The DUF302 domain-containing protein offers a binder a chemically mixed surface. Leucines and methionines on its helices adjoin a sheet where nonpolar side chains lie among hydroxyl groups and charges, so a partner has to cover the greasy patches without stranding polar groups away from water.

Target sequence: MGYTTVLDTNDIDAAVARVTEALKGEGFGVLTTIDVEATLRAKLGVEFGPYRILGACNPKLAHAALTHAPALGLLLPCNVTVRTVPGGTEISIIKPTEMFQTLDDPGLAKVAHDADVSLSRVVEALK

The starting design was a three-helix minibinder of 63 residues: DSEEEFEEALREFMEEVKRALRKGDEREAFKIYMRYAKKNGDDPEDSALFFGIFMYYRRTLSS

Co-folded model of the target and the binder:
Amino acid sequence: MGYTTVLDTNDIDAAVARVTEALKGEGFGVLTTIDVEATLRAKLGVEFGPYRILGACNPKLAHAALTHAPALGLLLPCNVTVRTVPGGTEISIIKPTEMFQTLDDPGLAKVAHDADVSLSRVVEALK
Amino acid sequence: DSEEEFEEALREFMEEVKRALRKGDEREAFKIYMRYAKKNGDDPEDSALFFGIFMYYRRTLSS
Repeated sequence: MGYTTVLDTNDIDAAVARVTEALKGEGFGVLTTIDVEATLRAKLGVEFGPYRILGACNPKLAHAALTHAPALGLLLPCNVTVRTVPGGTEISIIKPTEMFQTLDDPGLAKVAHDADVSLSRVVEALK
Repeated sequence: DSEEEFEEALREFMEEVKRALRKGDEREAFKIYMRYAKKNGDDPEDSALFFGIFMYYRRTLSS
């Protein structure tokens, strides 16, 4: 369901900074940041450990997608997960082409492909 | 209240997603996420939370 890599750091704030810069290099701005650990502890008393979600948006790609199918707003921005694991900090980024497969909308193929290419470059920059 | 309703939705979502993933059915788990995010995702932060939980269980339960 996406691109995954593990950064050689146990500092989640440093990992978020690295990911944010890599996203910027491909035209993605981080619009939202969610502290999943704090949120689930507060709402449900559940412990997930250090875990952040970055809502990343490339305005050009988002405009193209929403012009074609306004309902896609539910799937945008692109969510990037950042969580600590044994051995480092795991980064996961969803593949738009895999995500959009469940929608079965061939009109989205170009936008999804362009987004996939950009996000794969983000992950390669983090390796 | 709406906070209590959202917390209940999170609990129900977590159980449904875990059940699907324990069967190895990632496609069903993703459809469950989409349904909850659509129903409860007026705020982008709330929609992203459902996604984060889905990804967490996908990574921790699929070994």

All structures and outcomes described here were computed, not measured. Each variant was compared with the parent sequence, meaning the best design at that point.

## Variant 1

K38I+I53L+F54S+Y56V was predicted to leave the binder holding the target far less tightly. In the parent, binder K38 lay against target L74, I53 against target L40, and Y56 against target F48 and Y51, while F54 grazed target M1. The variant could not be placed reliably. Stripping aromatic rings from helix 3 may have hurt, but no replacement was isolated.

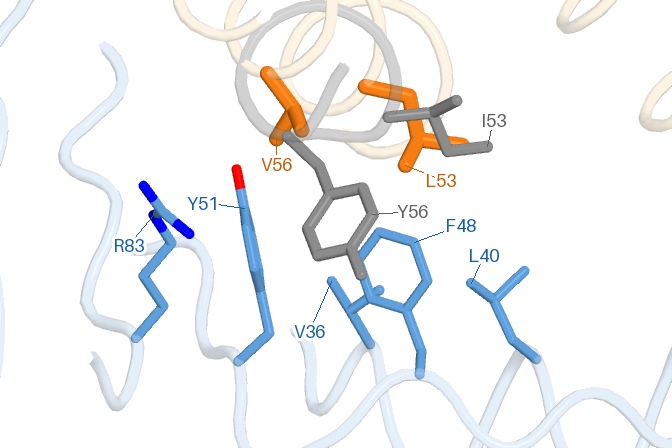
Y56V and I53L, with old side chains in gray, new ones in orange, and target V36, L40, F48, Y51 and R83 in blue. In every panel, a dashed line is a polar contact in that particular model; the description keeps to bonds found in a majority of the models.

## Variant 2

For R11W+Y33V+E45M+G52W, computed affinity fell sharply, and no dependable pose emerged. Binder R11 had met target L44, E45 had met target I34, and Y33 had skimmed target L74. The backbone of binder G52 had hydrogen-bonded to target Y51. So close an approach probably leaves no room for tryptophan, although the other replacements may have contributed.

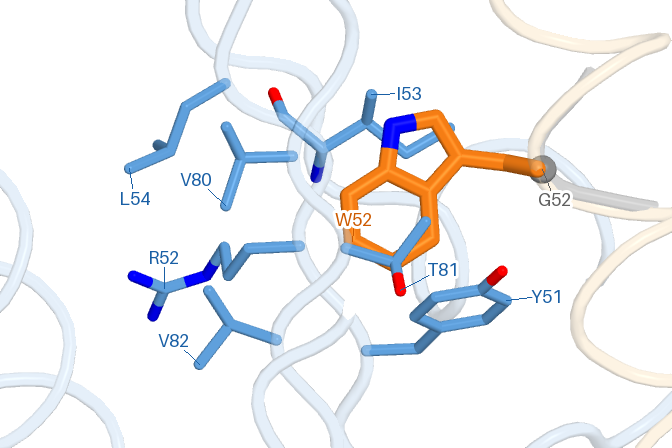
G52W laid onto the parent's pose, near target Y51, I53 and T81.

## Variant 3

Our model suggested that F30N+A48H+L49Q+Y56W severely hindered recognition. Binder F30 had covered target M1, M99 and T102, L49 had rested on target T39 and L40, and Y56 on target F48 and Y51. The small binder A48 had sat just off the sheet. Added polarity and bulk could both have spoiled this fit, but there was no trustworthy structure to check.

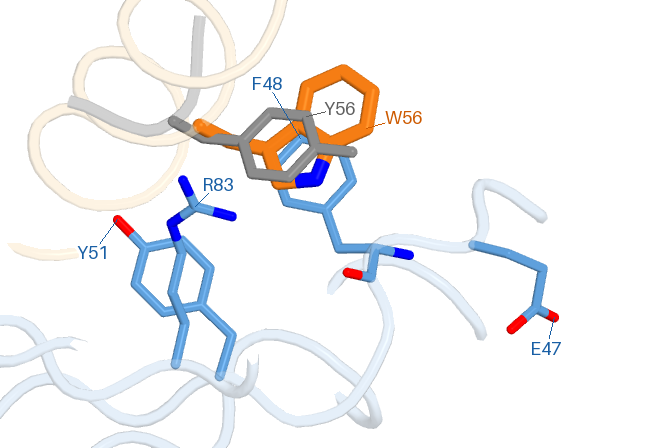
Y56W superimposed on the parent's pose, beside target E47, F48, Y51 and R83.

## Variant 4

M34I+L49H+M55Y+R59D was expected to bind much less tightly, and its placement was uncertain. Binder M34 had contacted target L75, L49 target T39 and L40, and M55 target T81. Binder R59 had formed a salt bridge with target E90 and a hydrogen bond to S92. Aspartate would face that glutamate with a like charge, one plausible liability among several.

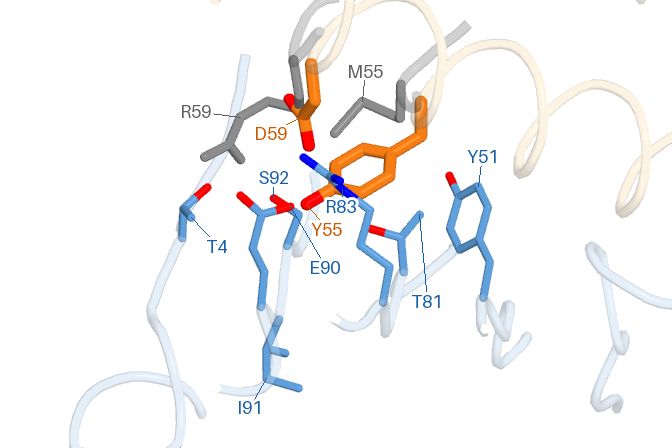
M55Y and R59D laid onto the parent's pose, near target T81, R83, E90 and S92.

## Variant 5

With S47A, predicted affinity stayed about level with the parent's. Binder S47 had only brushed target L74, and alanine made no lasting contact, so the hydroxyl seemed dispensable. The replacement was not kept.

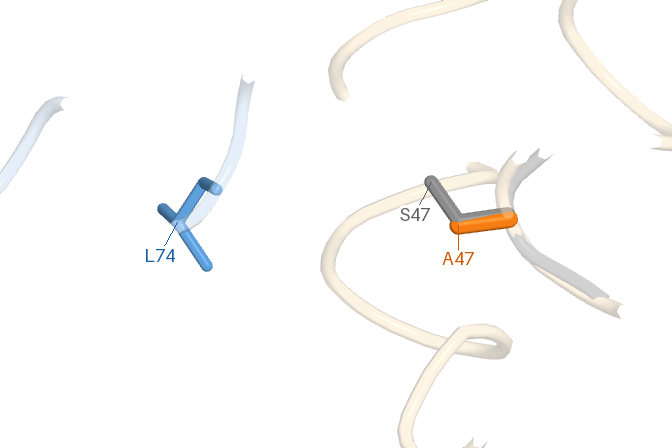
S47A beside target L74.

## Variant 6

Modelling indicated that F51N+T60V greatly impaired recognition, leaving no credible pose. Binder F51 had spread across target N79, T81 and I94, whereas T60 had hardly reached target R83. Exchanging a broad ring for a small amide on the sheet was the likelier cause, though it was not tested alone.

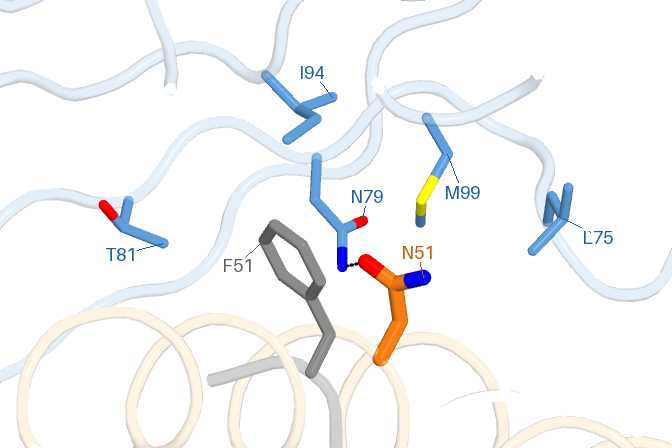
F51N with target L75, N79, T81, I94 and M99.

## Variant 7

D1S+M34I+D42A+R59N was predicted to tighten binding, and this variant became the parent sequence. Binder N59 gave up arginine's salt bridge but hydrogen-bonded to target E90 and S92, and it no longer put a positive charge near target R83. A neutral amide may suit that mixed-charge patch, although the credit belongs to the whole set. Binder I34 touched target L75 more lightly than methionine had, and binder Y57 gained contact with target F48. Binder loop positions 1 and 42 had no steady contacts before or after.

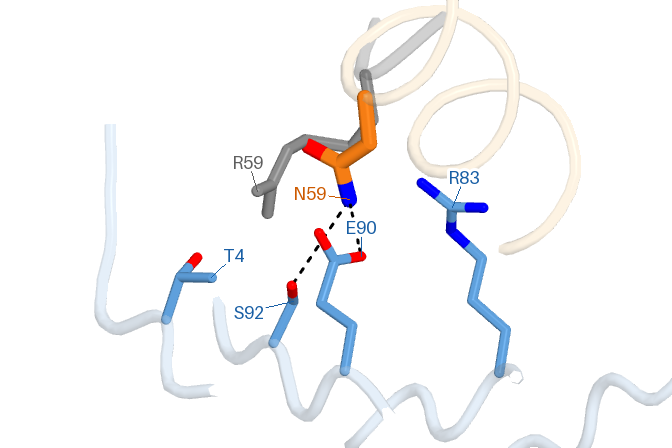
R59N with target T4, R83, E90 and S92.

## Variant 8

For P44T, computed affinity was essentially retained, and the parent stood. Threonine, like proline, only skimmed target P77. Elsewhere, binder M14 gained contact with target L44 while binder Y57 lost target F48.

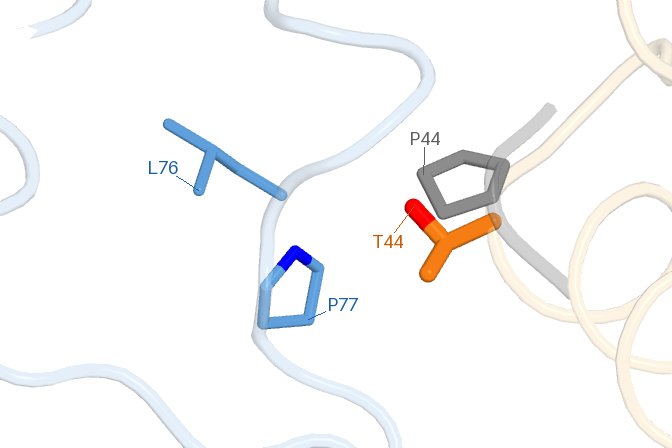
P44T near target L76 and P77.

## Variant 9

Our model suggested that M14K strongly hindered recognition. Binder M14, on helix 1, had leaned on target F48, and the lysine variant found no reliable pose. This single replacement implicated the position directly, probably because a charged amine is costly to bury against a nonpolar patch.

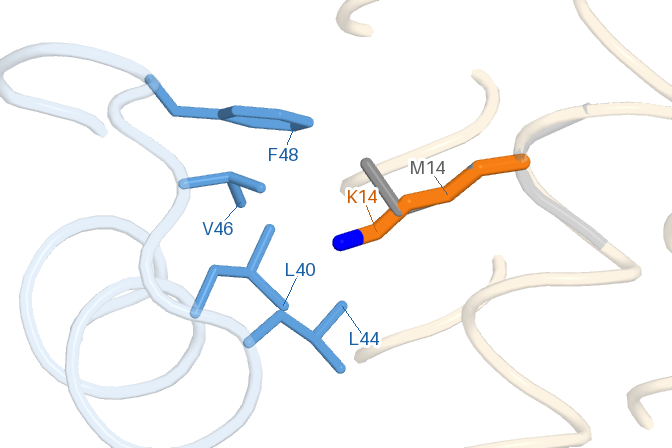
M14K set onto the parent's pose, among target L40, L44, V46 and F48.

## Variant 10

E26M+F30Y+A37Y+S47I was expected to loosen binding greatly, and no convincing complex resulted. Binder F30 had nestled among target M1, I94, M99 and T102, and in this parent S47 hydrogen-bonded to the backbone of target L74. Binder E26 and A37 had made little or no contact. Crowding by larger side chains was possible, but its source could not be assigned.

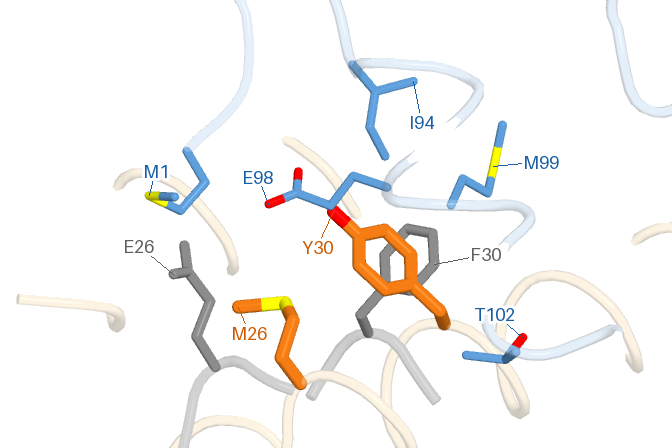
F30Y and E26M with target M1, I94, E98, M99 and T102.

## Variant 11

With I53L, predicted affinity diminished. Binder I53 had bridged target L40 and F48, but leucine kept only F48. Binder M14 and Y57 both lost target F48, although binder L49 picked up target V36. Since the two side chains are equal in size and similarly nonpolar, the position of the branch probably mattered.

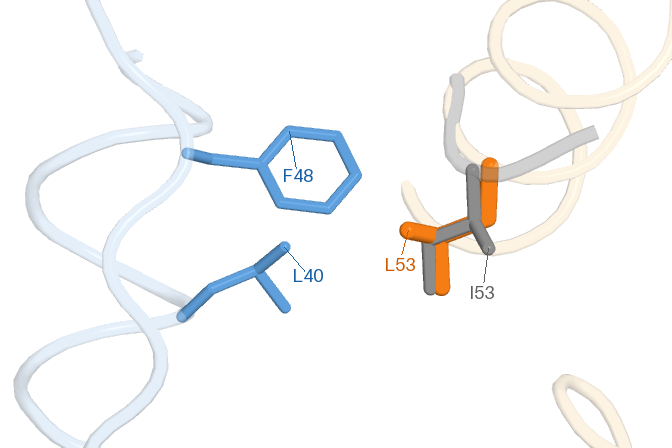
I53L beside target L40 and F48.

## Variant 12

Modelling indicated that D43S enhanced recognition, and it was carried forward. This binder loop position had no steady target contact as either residue, while binder M55 gained packing against target S92. The loop may have influenced how helix 3 sat, but local contacts did not explain the gain.

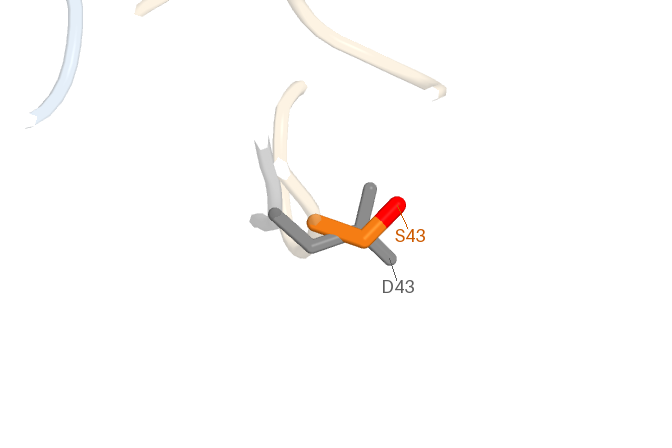
D43S, with no target residue close enough to be drawn.

## Variant 13

K38L was predicted to leave binding about as tight, and was not adopted. Leucine kept lysine's contact with target L74 and added L75. Binder S47 gained a hydrogen bond to the backbone of target L74, while binder R58 lost one to that of target M1. Extra nonpolar contact here brought no evident net benefit.

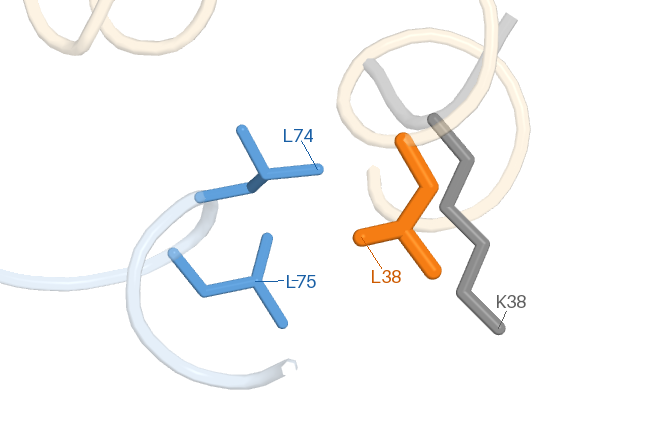
K38L with target L74 and L75.

## Variant 14

For E26Y+Y33L+K38Y+G41H, computed affinity dropped steeply, and the binder's position was unresolved. Binder Y33 had rested on target L75 and K38 on target L74, with G41 and E26 just reaching target L74 and M1, respectively. Reshaping so much around the target's leucine pair may have disrupted the fit.

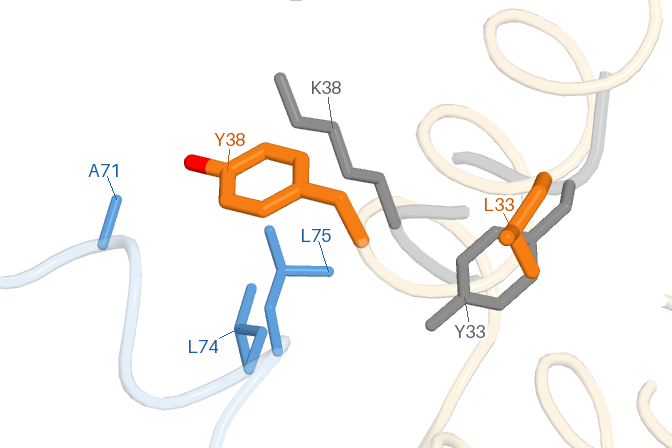
K38Y and Y33L near target A71, L74 and L75.

## Variant 15

Our model suggested that F30L+S47A improved recognition, and both replacements entered the parent sequence. Binder L30 kept target M99 and traded I94 for T102, while A47 remained marginal to target L74. Binder Y33 and I34 now also reached target M99, and L49 reached target K43, although M14 lost target F48 and R58 its hydrogen bond to target M1. S47A had been neutral in an earlier parent, which hinted that the smaller leucine helped, perhaps by letting helix 2 settle around target M99.

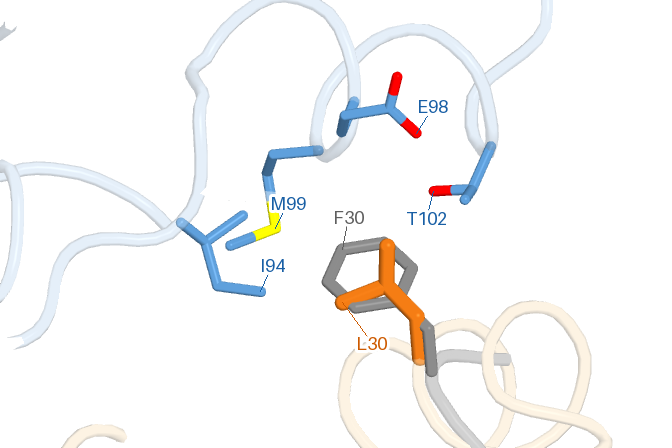
F30L with target I94, E98, M99 and T102.

## Variant 16

P44T, tried on this newer parent, was expected to bind just about as tightly and was left out. Threonine brushed target L74 as well as P77, which proline had grazed, so the position stayed peripheral.

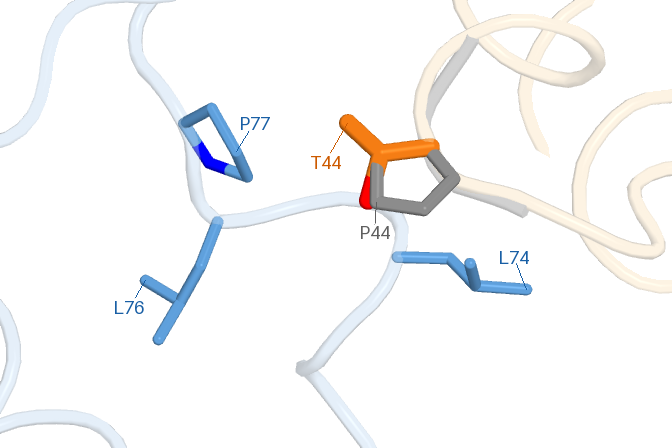
P44T near target L74, L76 and P77.

## Variant 17

With E7T, predicted affinity improved, and the replacement was kept. Binder E7 had simply lain against target K43. Threonine preserved that packing and added a hydrogen bond, while binder E3 formed a salt bridge with the same lysine. Binder M14 gained target L44 and V46, whereas binder R11, E45 and L49 lost target L44, I34 and K43, respectively. The shorter side chain may have allowed helix 1 to seat better.

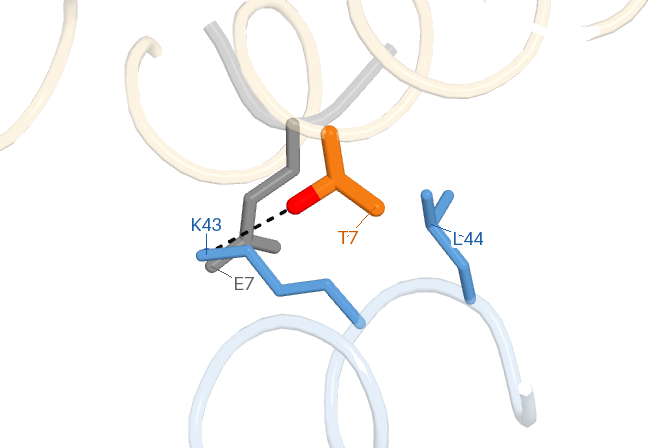
E7T beside target K43 and L44.

## Variant 18

Modelling indicated that R27L+P44T severely hindered recognition. Binder R27 had packed against and hydrogen-bonded to target Q101, but leucine only grazed target T102. Binder position 44 lost its faint contact with target T32 and I34. Renewed contacts from binder E45 to target I34 and binder R58 to target M1 did not compensate. Because P44T had been neutral in earlier parents, losing the long, polar arginine was the likelier cause.

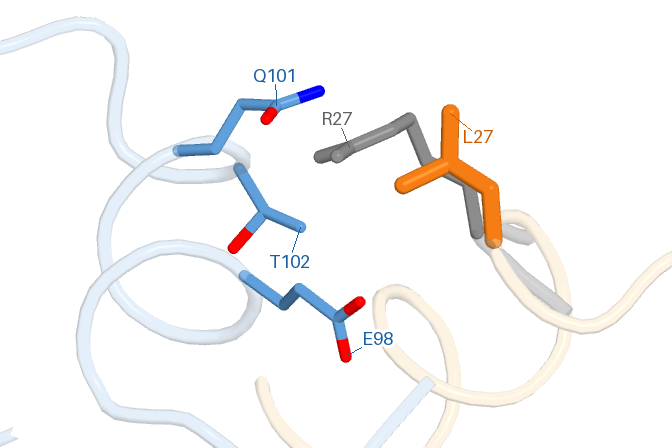
R27L with target E98, Q101 and T102.

## The resulting design

The best design was variant 17, carrying D1S+E7T+F30L+M34I+D42A+D43S+S47A+R59N. It was predicted to bind far better than the starting design, with a confidently modelled interface.

Final sequence: SSEEEFTEALREFMEEVKRALRKGDEREALKIYIRYAKKNGASPEDAALFFGIFMYYRNTLSS

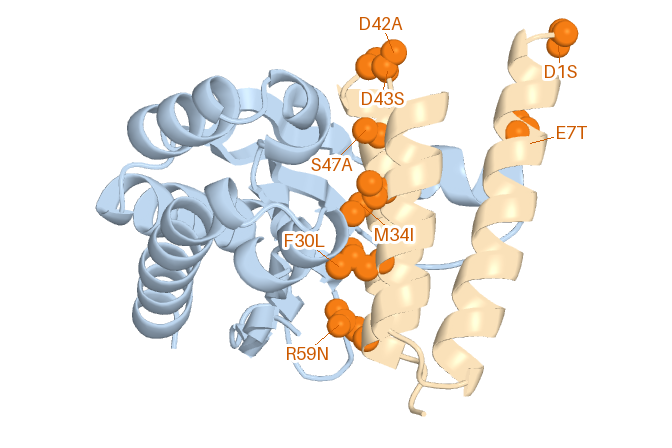
The final complex, with the target in pale blue, the binder in pale orange, and side chains that differ from the start as orange spheres.

The predictions favor a largely nonpolar helix 3 at the center of the interface. Binder F51 and M55 cover the sheet around target T81 and I94, binder L49 and I53 meet target L40, and binder Y56 and Y57 meet target F48. Isoleucine is preferred to leucine at 53, and the close approach argues for keeping binder A48 and G52 small. At binder position 59, a neutral hydrogen-bonding side chain appears to suit target E90 and S92. Apart from position 53, these preferences rest on contacts and combined replacements.

On the flanks, the predictions favor threonine at binder position 7, with E3 nearby, to engage target K43, and methionine at 14 against target L44 and V46. Helix 2 appears best served by leucine at 30 against target M99 and arginine at 27 reaching target Q101. Serine is favored over aspartate at binder position 43 despite making no steady contact. The clearest thing to avoid is lysine at binder position 14. With less certainty, the predictions also disfavor bulk at 52, polar residues at 49 or 51, an acid at 59 and leucine at 27.